# Editing an antibody against a Curtobacterium mRNA interferase

The target is an mRNA interferase from Curtobacterium sp. Leaf261: MVIRRGDVHWARLTQTDGLVKRRPVLVVQADRFNRSRIGSVLVVPLTSNTAAGEYPGNVFVPSSVSGLARDSVVTTPEVRSLQRHEVDERIAELPLSLVRDVDRGLRLVLGL

The starting binder is an antibody Fv: VH: EVQLLESGGGLVQPGGSLRLSCAASGFPFEFIRMNWVRQAPGKGLEWVSSIDYDGRETYYADSVKGRFTISRDNSKNTLYLQMNSLRAEDTAVYYCAGEYSNGRLGVWGQGTTVTVSS VL: DIQMTQSPSSLSASVGDRVTITCRSSQRIEGEVNWYQQKPGKAPKLLIFVTTVLASGVPSRFRGSGSETDFTLTISGLQPEDSATYYCQQGYSDVFTFGGGTKVEIK

Predicted starting complex, target first:
């Protein structure tokens, strides 16, 4: 499976109680790392809580663009590292304009 | 409550200069991309310029490139527009506006009027 | 630059009418169209963003739709307070552009 920066994937999150939740995530890891042998992938989850879209650095993503059933928000402060095997099928490729918004949000929240 | 208040407008002759200010309060100004939008009398809205959170990225409409400079001072919660080499067609109400994702302008000031005439 | 061609430039309608305003972009913009309402002497107010999403506090009689290059703002059940000028705006490019505006008047 090809993992590229700017793609939305389903991902499996195993909670402390052992339950697996399937959540949409945006890949934010640079492609030179995605193409490497590194076993981890940096992602940001998407939430259906659209009110989060008003927080600085977060990015509103319409369902027509994400391929999800509902409108969603990229929650840029919630950068996560997943194992590559926890990343499942690609849902969509975000337009470059939204990836630009995410980049701006990441720079803001990470102090870069 | 969130407020944006523009100032610095006035009457100026062609070729002159003005500096507009936009004072922000009620929100964390340093987290918001900022924009200037103008409206000539009886005309529609025209986007003028935008600036990133920390001032590193700026963008300009072709009609103002090389003449106008957008800047911000996050320690003072203030946005600026330096307007040089003013022309009659720059006559307008100038609004500052706060930008959220998707390029949406969710917060607006009430505007300041710039008149360029002999 | 991405041109936004808005039509009609003005319209007159009665309270209760269904009103449709169209906006056409000069290229595909991935649904990143925002709509604003402006009343005389006032700053614009965001109504709709990313084609379909109502901004906070906007009445449900406002609806956005469209895809690719063709976008619409619909007011169902026009009210007297909807008398205003409406603008579309593309948020796709780093250089924003507005449509020419549509003045809505109540008969």
């Amino acid at each position: 499976m090809v993992i590229r920066r700017g793609d939305v994937h389903w991902a499996r999150l195993t909670q402390t109680d052992g339950l697996v939740k399937r959540r949409p995530v945006l890949v934010v890891q640079a492609d030179r790392f995605n193409r490497s042998r590194i076993g981890s992938v940096l992602v940001v989850p998407l939430t259906s809580n659209t009110a989060a879209g008003e927080y600085p650095g977060n990015v509103f993503v319409p369902s027509s663009v994400s391929g999800l059933a509902r409108d969603s928000v990229v929650t840029t402060p919630e950068v996560r590292s997943l194992q590559r095997h926890e990343v499942d099928e690609r849902i969509a490729e975000l337009p470059l304009s939204l990836v630009r918004d995410v980049d701006r949000g990441l720079r803001l929240v990470l102090g870069l | 409550e969130v407020q944006l208040l523009e100032s610095g407008g006035g009457l100026v002759q062609p070729g002159g200069s003005l500096r507009l200010s936009c004072a922000a309060s009620g929100f964390p100004f340093e987290f918001i991309r900022m924009n200037w939008v103008r409206q000539a009398p009886g005309k529609g809205l025209e986007w003028v310029s935008s600036i990133d959170y920390d001032g590193r990225e700026t963008y300009y409409a072709d009609s103002v490139k090389g003449r106008f400079t957008i800047s911000r001072d996050n320690s003072k919660n203030t946005l600026y527009l330096q307007m040089n080499s003013l022309r009659a067609e720059d006559t307008a109400v100038y609004y500052c506006a706060g930008e959220y994702s998707n390029g949406r302008l969710g917060v607006w000031g009430q505007g300041t009027t710039v008149t360029v005439s002999s | 630059d991405i041109q936004m061609t808005q039509s009609p430039s003005s319209l007159s309608a009665s309270v209760g009418d269904r009103v449709t305003i169209t906006c056409r972009s000069s290229q595909r913009i991935e649904g990143e169209v925002n709509w604003y309402q402006q009343k005389p002497g006032k700053a614009p107010k965001l109504l709709i963003f990313v084609t379909t999403v109502l901004a906070s506090g906007v009445p449900s009689r406002f609806r956005g739709s469209g895809s690719e290059t063709d976008f619409t703002l619909t007011i169902s059940g026009l009210q007297p307070e909807d008398s205003a000028t409406y603008y579309c705006q593309q948020g796709y490019s780093d250089v924003f552009t507005f449509g020419g505006g549509t003045k809505v008047e109540i008969k």

The site has two neighboring parts. Target residues G53 to P62 run through a loop and a short strand, offering backbone hydrogen-bonding groups and the nonpolar side chains of P56, V59 and F60. Beside them, a helix presents S97, acidic D101, basic R100 and R104, and hydrophobic L108.

Binder residues always carry VH or VL, and residues without that tag belong to the target. Numbering is sequential along each chain. Every structure and binding outcome here is predicted, and none is measured. Each variant is compared with its parent, the best design up to that point.

## VL Y92I and VL S93P

The variant with VL Y92I and VL S93P scores level with the parent, which stays. VL I92 still rests against S97 but loses a backbone hydrogen bond to R100. VL P93 meets S97, R100 and R104, where serine only grazed R100. The gains and losses may cancel.

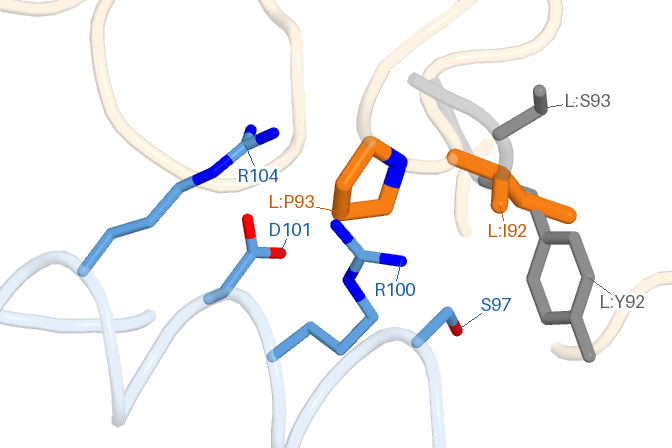
VL Y92I and VL S93P near S97, R100, D101 and R104, with old side chains gray, new ones orange and target residues blue. Each close-up shows one of several predicted models, with close polar atoms joined by dashes; the text goes by what most predictions agree on, which may be fewer bonds.

## VH R33E and VL E30L

Together, VH R33E and VL E30L are predicted to be very damaging. In the parent, VH R33 lies against target R104 despite their like charges, and VL E30 touches P95. Reversing the arginine's charge looks sensible on paper, but the variant cannot be placed reliably on the target, so the cause remains open.

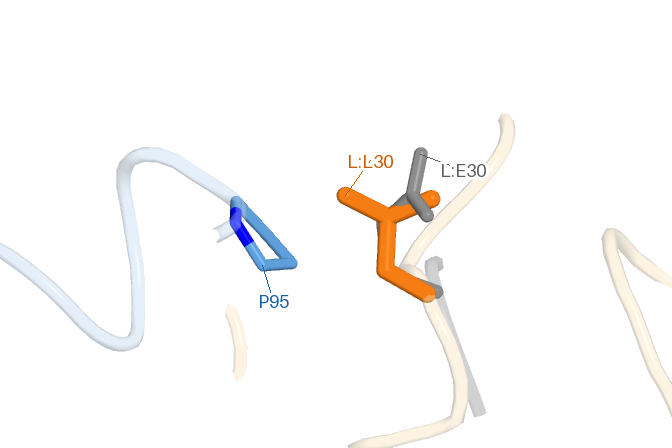
VL E30L beside target P95.

## VH E57D, VH N102Y and VL S93Y

Combining VH E57D, VH N102Y and VL S93Y is expected to hurt badly. The parent's VH E57 forms salt bridges with R104 and R107, VH N102 hydrogen-bonds to the F60 backbone, and VL S93 skims R100. A shorter acid might lose reach and the tyrosines might crowd the interface, but there is no dependable model to check.

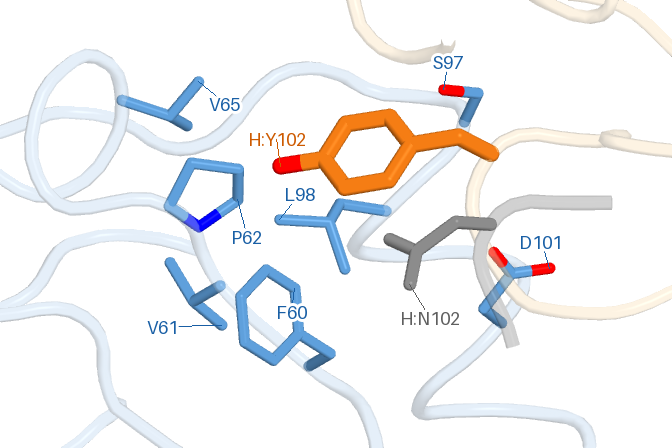
VH N102Y among target residues including F60, L98 and D101.

## VH R104G and VL V50D

With VH R104G and VL V50D, the design scores far below the parent. The edits remove an arginine that bonds to the G53 backbone and put a charge where valine sat against F60 and P62. Either could be costly, and the variant's position on the target is uncertain.

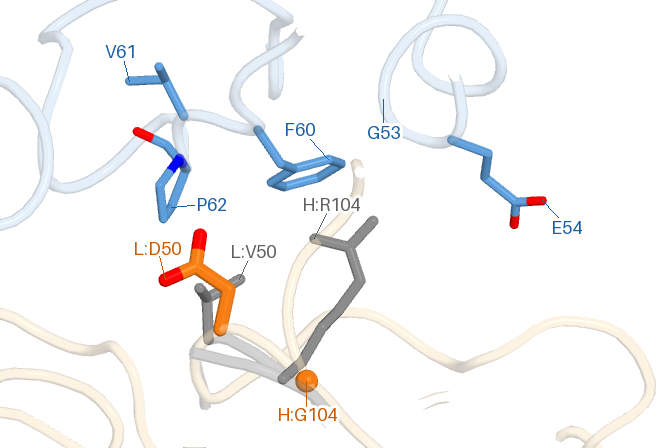
VH R104G and VL V50D with target G53, E54, F60 and P62.

## VH F31L, VL E32K and VL V53L

The trio of VH F31L, VL E32K and VL V53L is predicted to be advantageous. VL E32 hydrogen-bonded to S97 and touched L98. The lysine bonds to the S97 backbone and adds a salt bridge with D101. VH L31 keeps the contacts with P56 and L108, while VL L53 stays on F60 and also reaches D71.

Pairing a base with D101 is a plausible source of the gain, though nothing isolates it. Elsewhere, VH S101 shifts its hydrogen bond from the backbone of F60 to that of N58. All three edits carry forward.

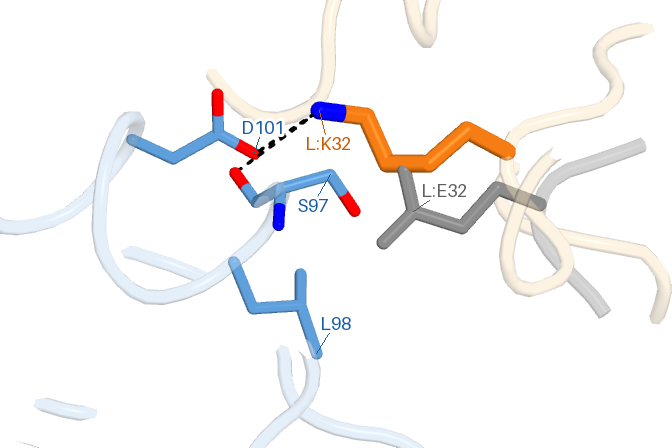
VL E32K beside target S97, L98 and D101.

## VH S101F, VL L53W and VL D94E

This variant, carrying VH S101F, VL L53W and VL D94E, scores far below its parent. VH F101 gives up the N58 hydrogen bond and lies against G57, R104, G105 and L108. VL W53 adds contact with T50, and VL E94 preserves the salt bridge to R104. The added bulk may disturb the fit, since VH R56 also loses its bond to the L112 backbone.

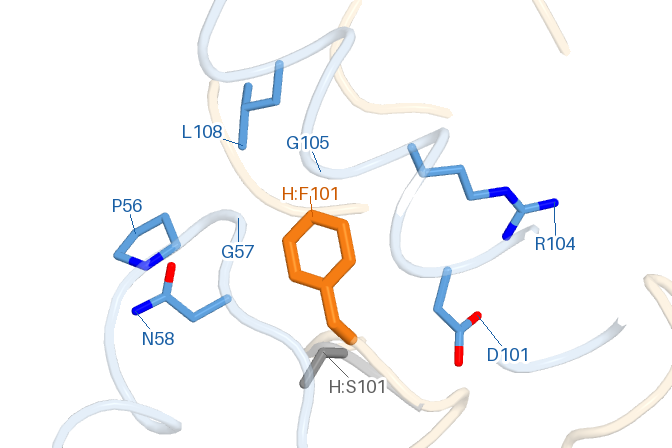
VH S101F with target residues including G57, N58, R104 and L108.

## VH L31I and VL D94S

Pairing VH L31I with VL D94S is expected to hurt a great deal. VH I31 touches P56 and L108 just as leucine did, but VL S94 cannot keep the salt bridge to R104. That lost charge pair is the visible suspect, although the isoleucine may contribute.

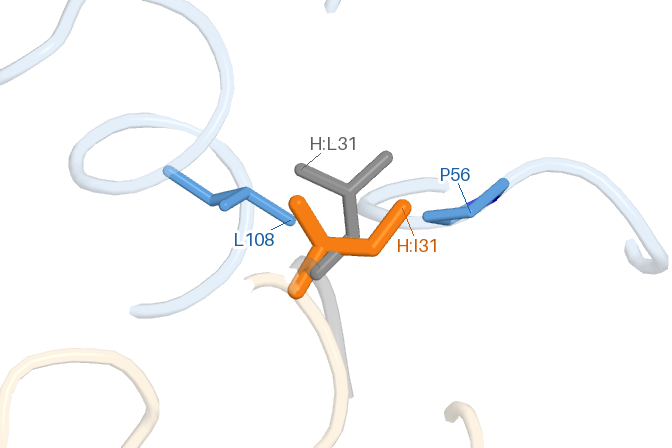
VH L31I beside target P56 and L108.

## VH S101A and VL Y92F

VH S101A and VL Y92F are predicted to be tolerated, with no gain, so the parent stays. VH A101 trades the N58 hydrogen bond for contact with V59. VL F92 remains against S97, suggesting that the tyrosine's hydroxyl matters little.

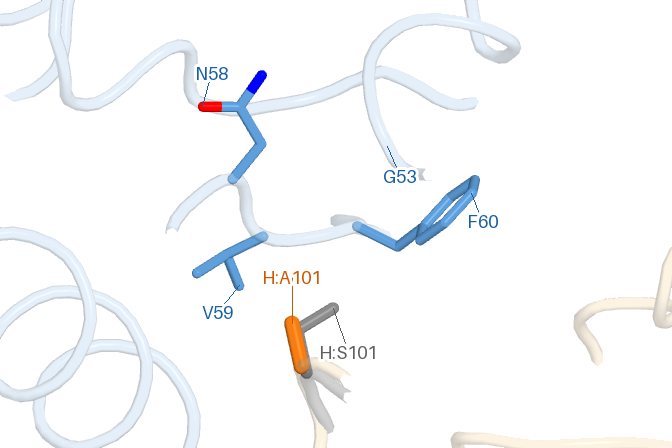
VH S101A near target G53, N58, V59 and F60.

## VH L31I and VH R56K

Joined by VH R56K, VH L31I again scores far below the parent. The contacts with P56 and L108 persist, but VH K56 loses the arginine's hydrogen bond to the L112 backbone and finds no lasting partner. Lysine may lack the reach. Both VH I31 variants fare poorly, so isoleucine's branching near the backbone could also be at fault, though its contacts show no problem.

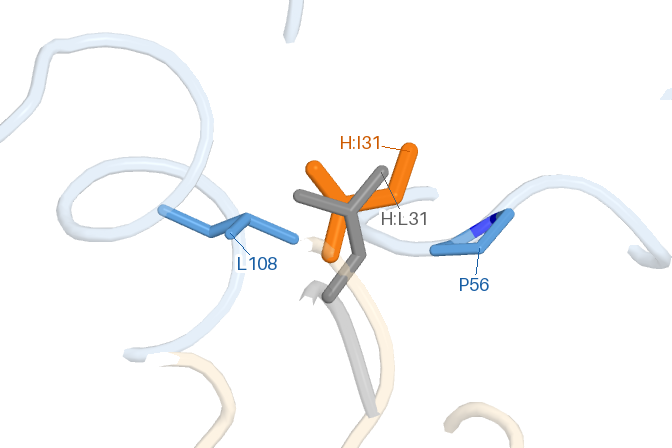
VH L31I with target P56 and L108.

## VH Y53H and VH S101N

VH Y53H together with VH S101N is expected to help. VH H53 keeps the tyrosine's contact with L108. Where serine bonded only to the N58 backbone, VH N101 hydrogen-bonds to the backbones of G53, Y55, G57 and N58.

An amide can both donate and accept hydrogen bonds, which suits a loop with exposed backbone groups. This network is the likelier explanation, though the edits come as a pair. Both pass into the new parent.

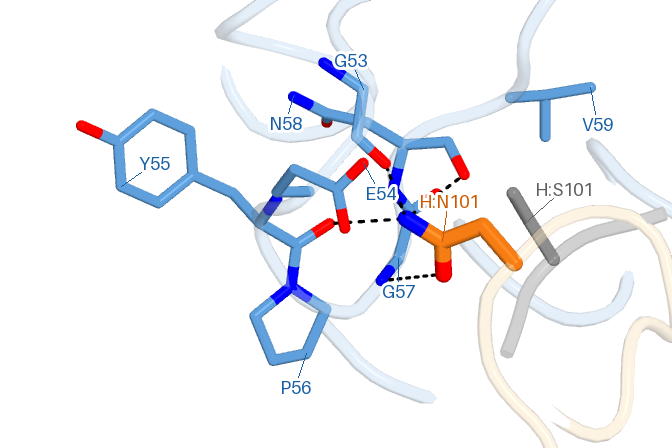
VH S101N beside the target stretch from G53 to V59.

## VH N102T and VL F49D

The prediction for VH N102T with VL F49D is severe damage. VH N102 touched V59 and F60 and bonded to the F60 backbone, whereas threonine only brushes D101 and R104. VL D49 loses the phenylalanine's contact with F60, and VH N101 drops its bonds to Y55 and G57. The hold around F60 seems to support the neighboring network.

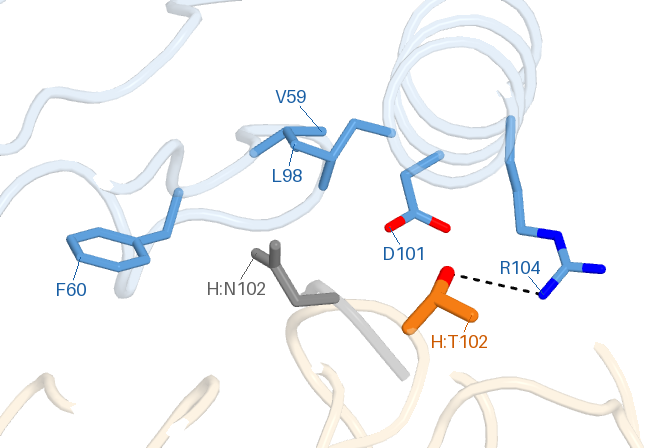
VH N102T with target V59, F60, L98, D101 and R104.

## VH N102Y and VL K32R

A variant with VH N102Y and VL K32R scores far below the parent. It replaces both the asparagine bonded to the F60 backbone and the lysine paired with D101, and no trustworthy complex emerges. Arginine keeps the charge, so suspicion leans toward the bulky tyrosine, also present in an earlier poor variant.

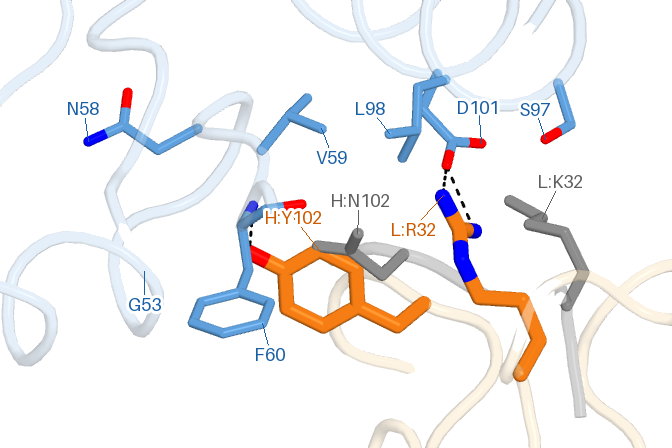
VH N102Y and VL K32R near target residues including F60, S97 and D101.

## VH R56K, VH E99Q and VH N101L

Making VH R56K, VH E99Q and VH N101L at once is predicted to be highly damaging. VH K56 again loses the L112 bond, and VH Q99 loses a faint contact with R104. VH L101 touches G57 and V59, but its side chain cannot form hydrogen bonds. Leucine is close to asparagine in size, so lost polarity probably accounts for part of the drop.

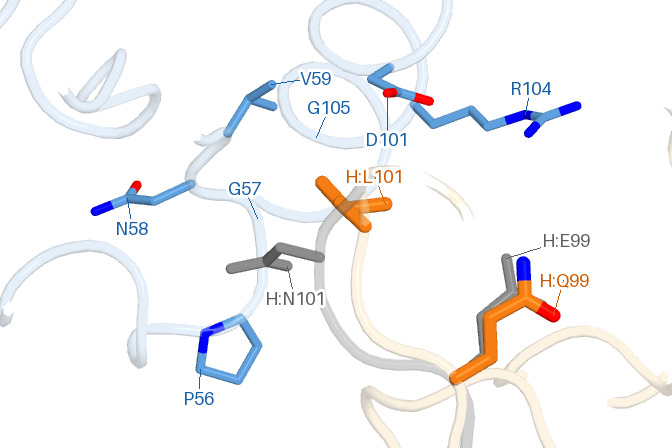
VH N101L and VH E99Q with target residues including G57, N58, V59 and R104.

## VH I32H, VH Y100L and VL G31V

The combination of VH I32H, VH Y100L and VL G31V scores above the parent. The two VH positions remain at the fringes of P56 and E54, respectively. VL V31 reaches V65, where glycine had no consistent contact. This small hydrophobic addition may explain the gain, although the VH edits could influence loop shape. All three are kept.

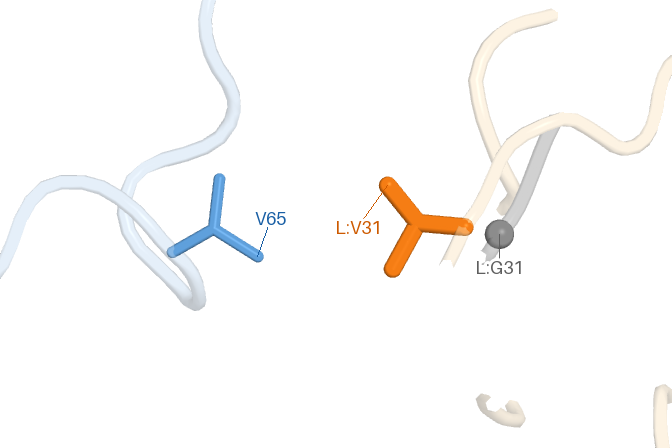
VL G31V beside target V65.

## VL L53G and VL Y92L

VL L53G plus VL Y92L is expected to hurt. VL L53 covered F60, P62 and D71, while glycine hardly reaches F60. VL L92 retains the backbone hydrogen bond to R100 but leaves S97, and VH R56 loses its L112 bond. Reduced packing is a reasonable explanation.

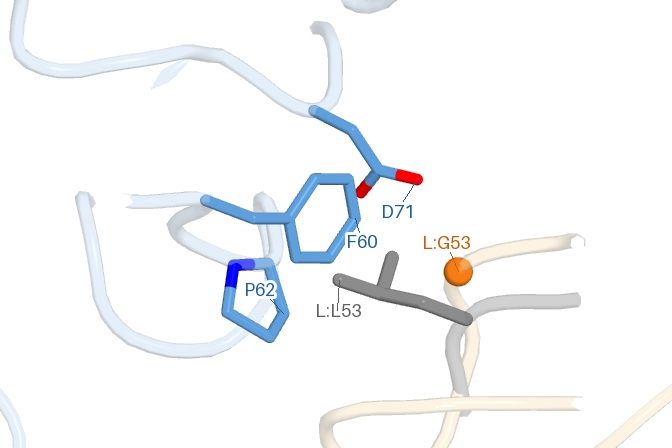
VL L53G near target F60, P62 and D71.

## VH E99P and VL Y92K

With VH E99P and VL Y92K, the variant scores far below the parent. In this parent VH E99 forms a salt bridge with target R104, which proline removes. Proline may also reshape the loop, as VH N101 loses its G57 bond. VL K92 keeps the tyrosine's contacts but puts a positive charge near R100. New salt bridges from VH D52 to target R104 and R107 evidently do not compensate.

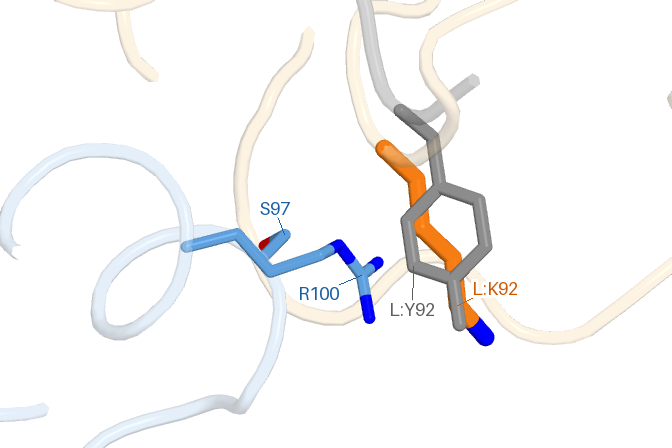
VL Y92K beside target S97 and R100.

## What this target wants

The best design comes from the variant that adds VH I32H, VH Y100L and VL G31V. It also inherits VH F31L, VH Y53H, VH S101N, VL E32K and VL V53L, and it scores far above the start, with a confidently predicted interface.

Its sequence is: VH: EVQLLESGGGLVQPGGSLRLSCAASGFPFELHRMNWVRQAPGKGLEWVSSIDHDGRETYYADSVKGRFTISRDNSKNTLYLQMNSLRAEDTAVYYCAGELNNGRLGVWGQGTTVTVSS VL: DIQMTQSPSSLSASVGDRVTITCRSSQRIEVKVNWYQQKPGKAPKLLIFVTTLLASGVPSRFRGSGSETDFTLTISGLQPEDSATYYCQQGYSDVFTFGGGTKVEIK

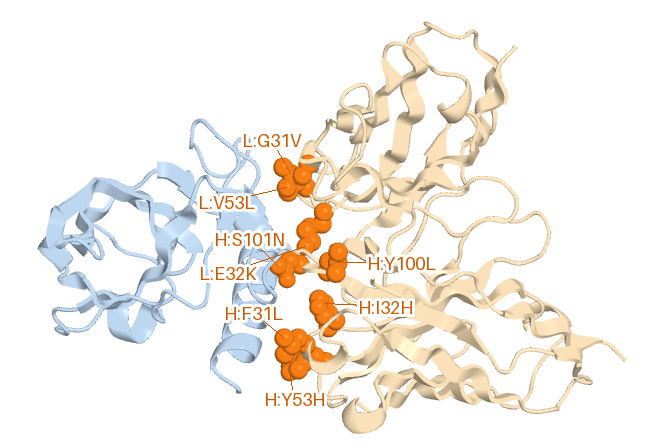
The final complex, with the target pale blue, the binder pale orange and side chains that differ from the start as orange spheres.

Because the edits come in groups, preferences at single positions are inferences. Along the target's loop and strand, the predictions favor compact amides: VH N101 for the backbone from G53 to N58, and VH N102 for that of F60. They also favor complementary charges, with VL K32 facing D101, VH E99 and VL D94 facing target R104, and VH R104 facing E54. VH R56 supplies a long hydrogen-bond donor for the L112 backbone.

Around these polar contacts, the favored side chains are hydrophobic. VL F49, VL V50 and VL L53 cover the F60 and P62 patch, VL V31 meets V65, and VH L31 sits on P56 and L108. VL Y92 appears more forgiving, as variants with isoleucine or phenylalanine there hold level.

The predictions argue against large nonpolar replacements for VH N101, swapping out VH N102 or VH R56, and isoleucine in place of VH L31. They also disfavor removing the acids near target R104, and either placing acids against the F60 patch or stripping away its cover.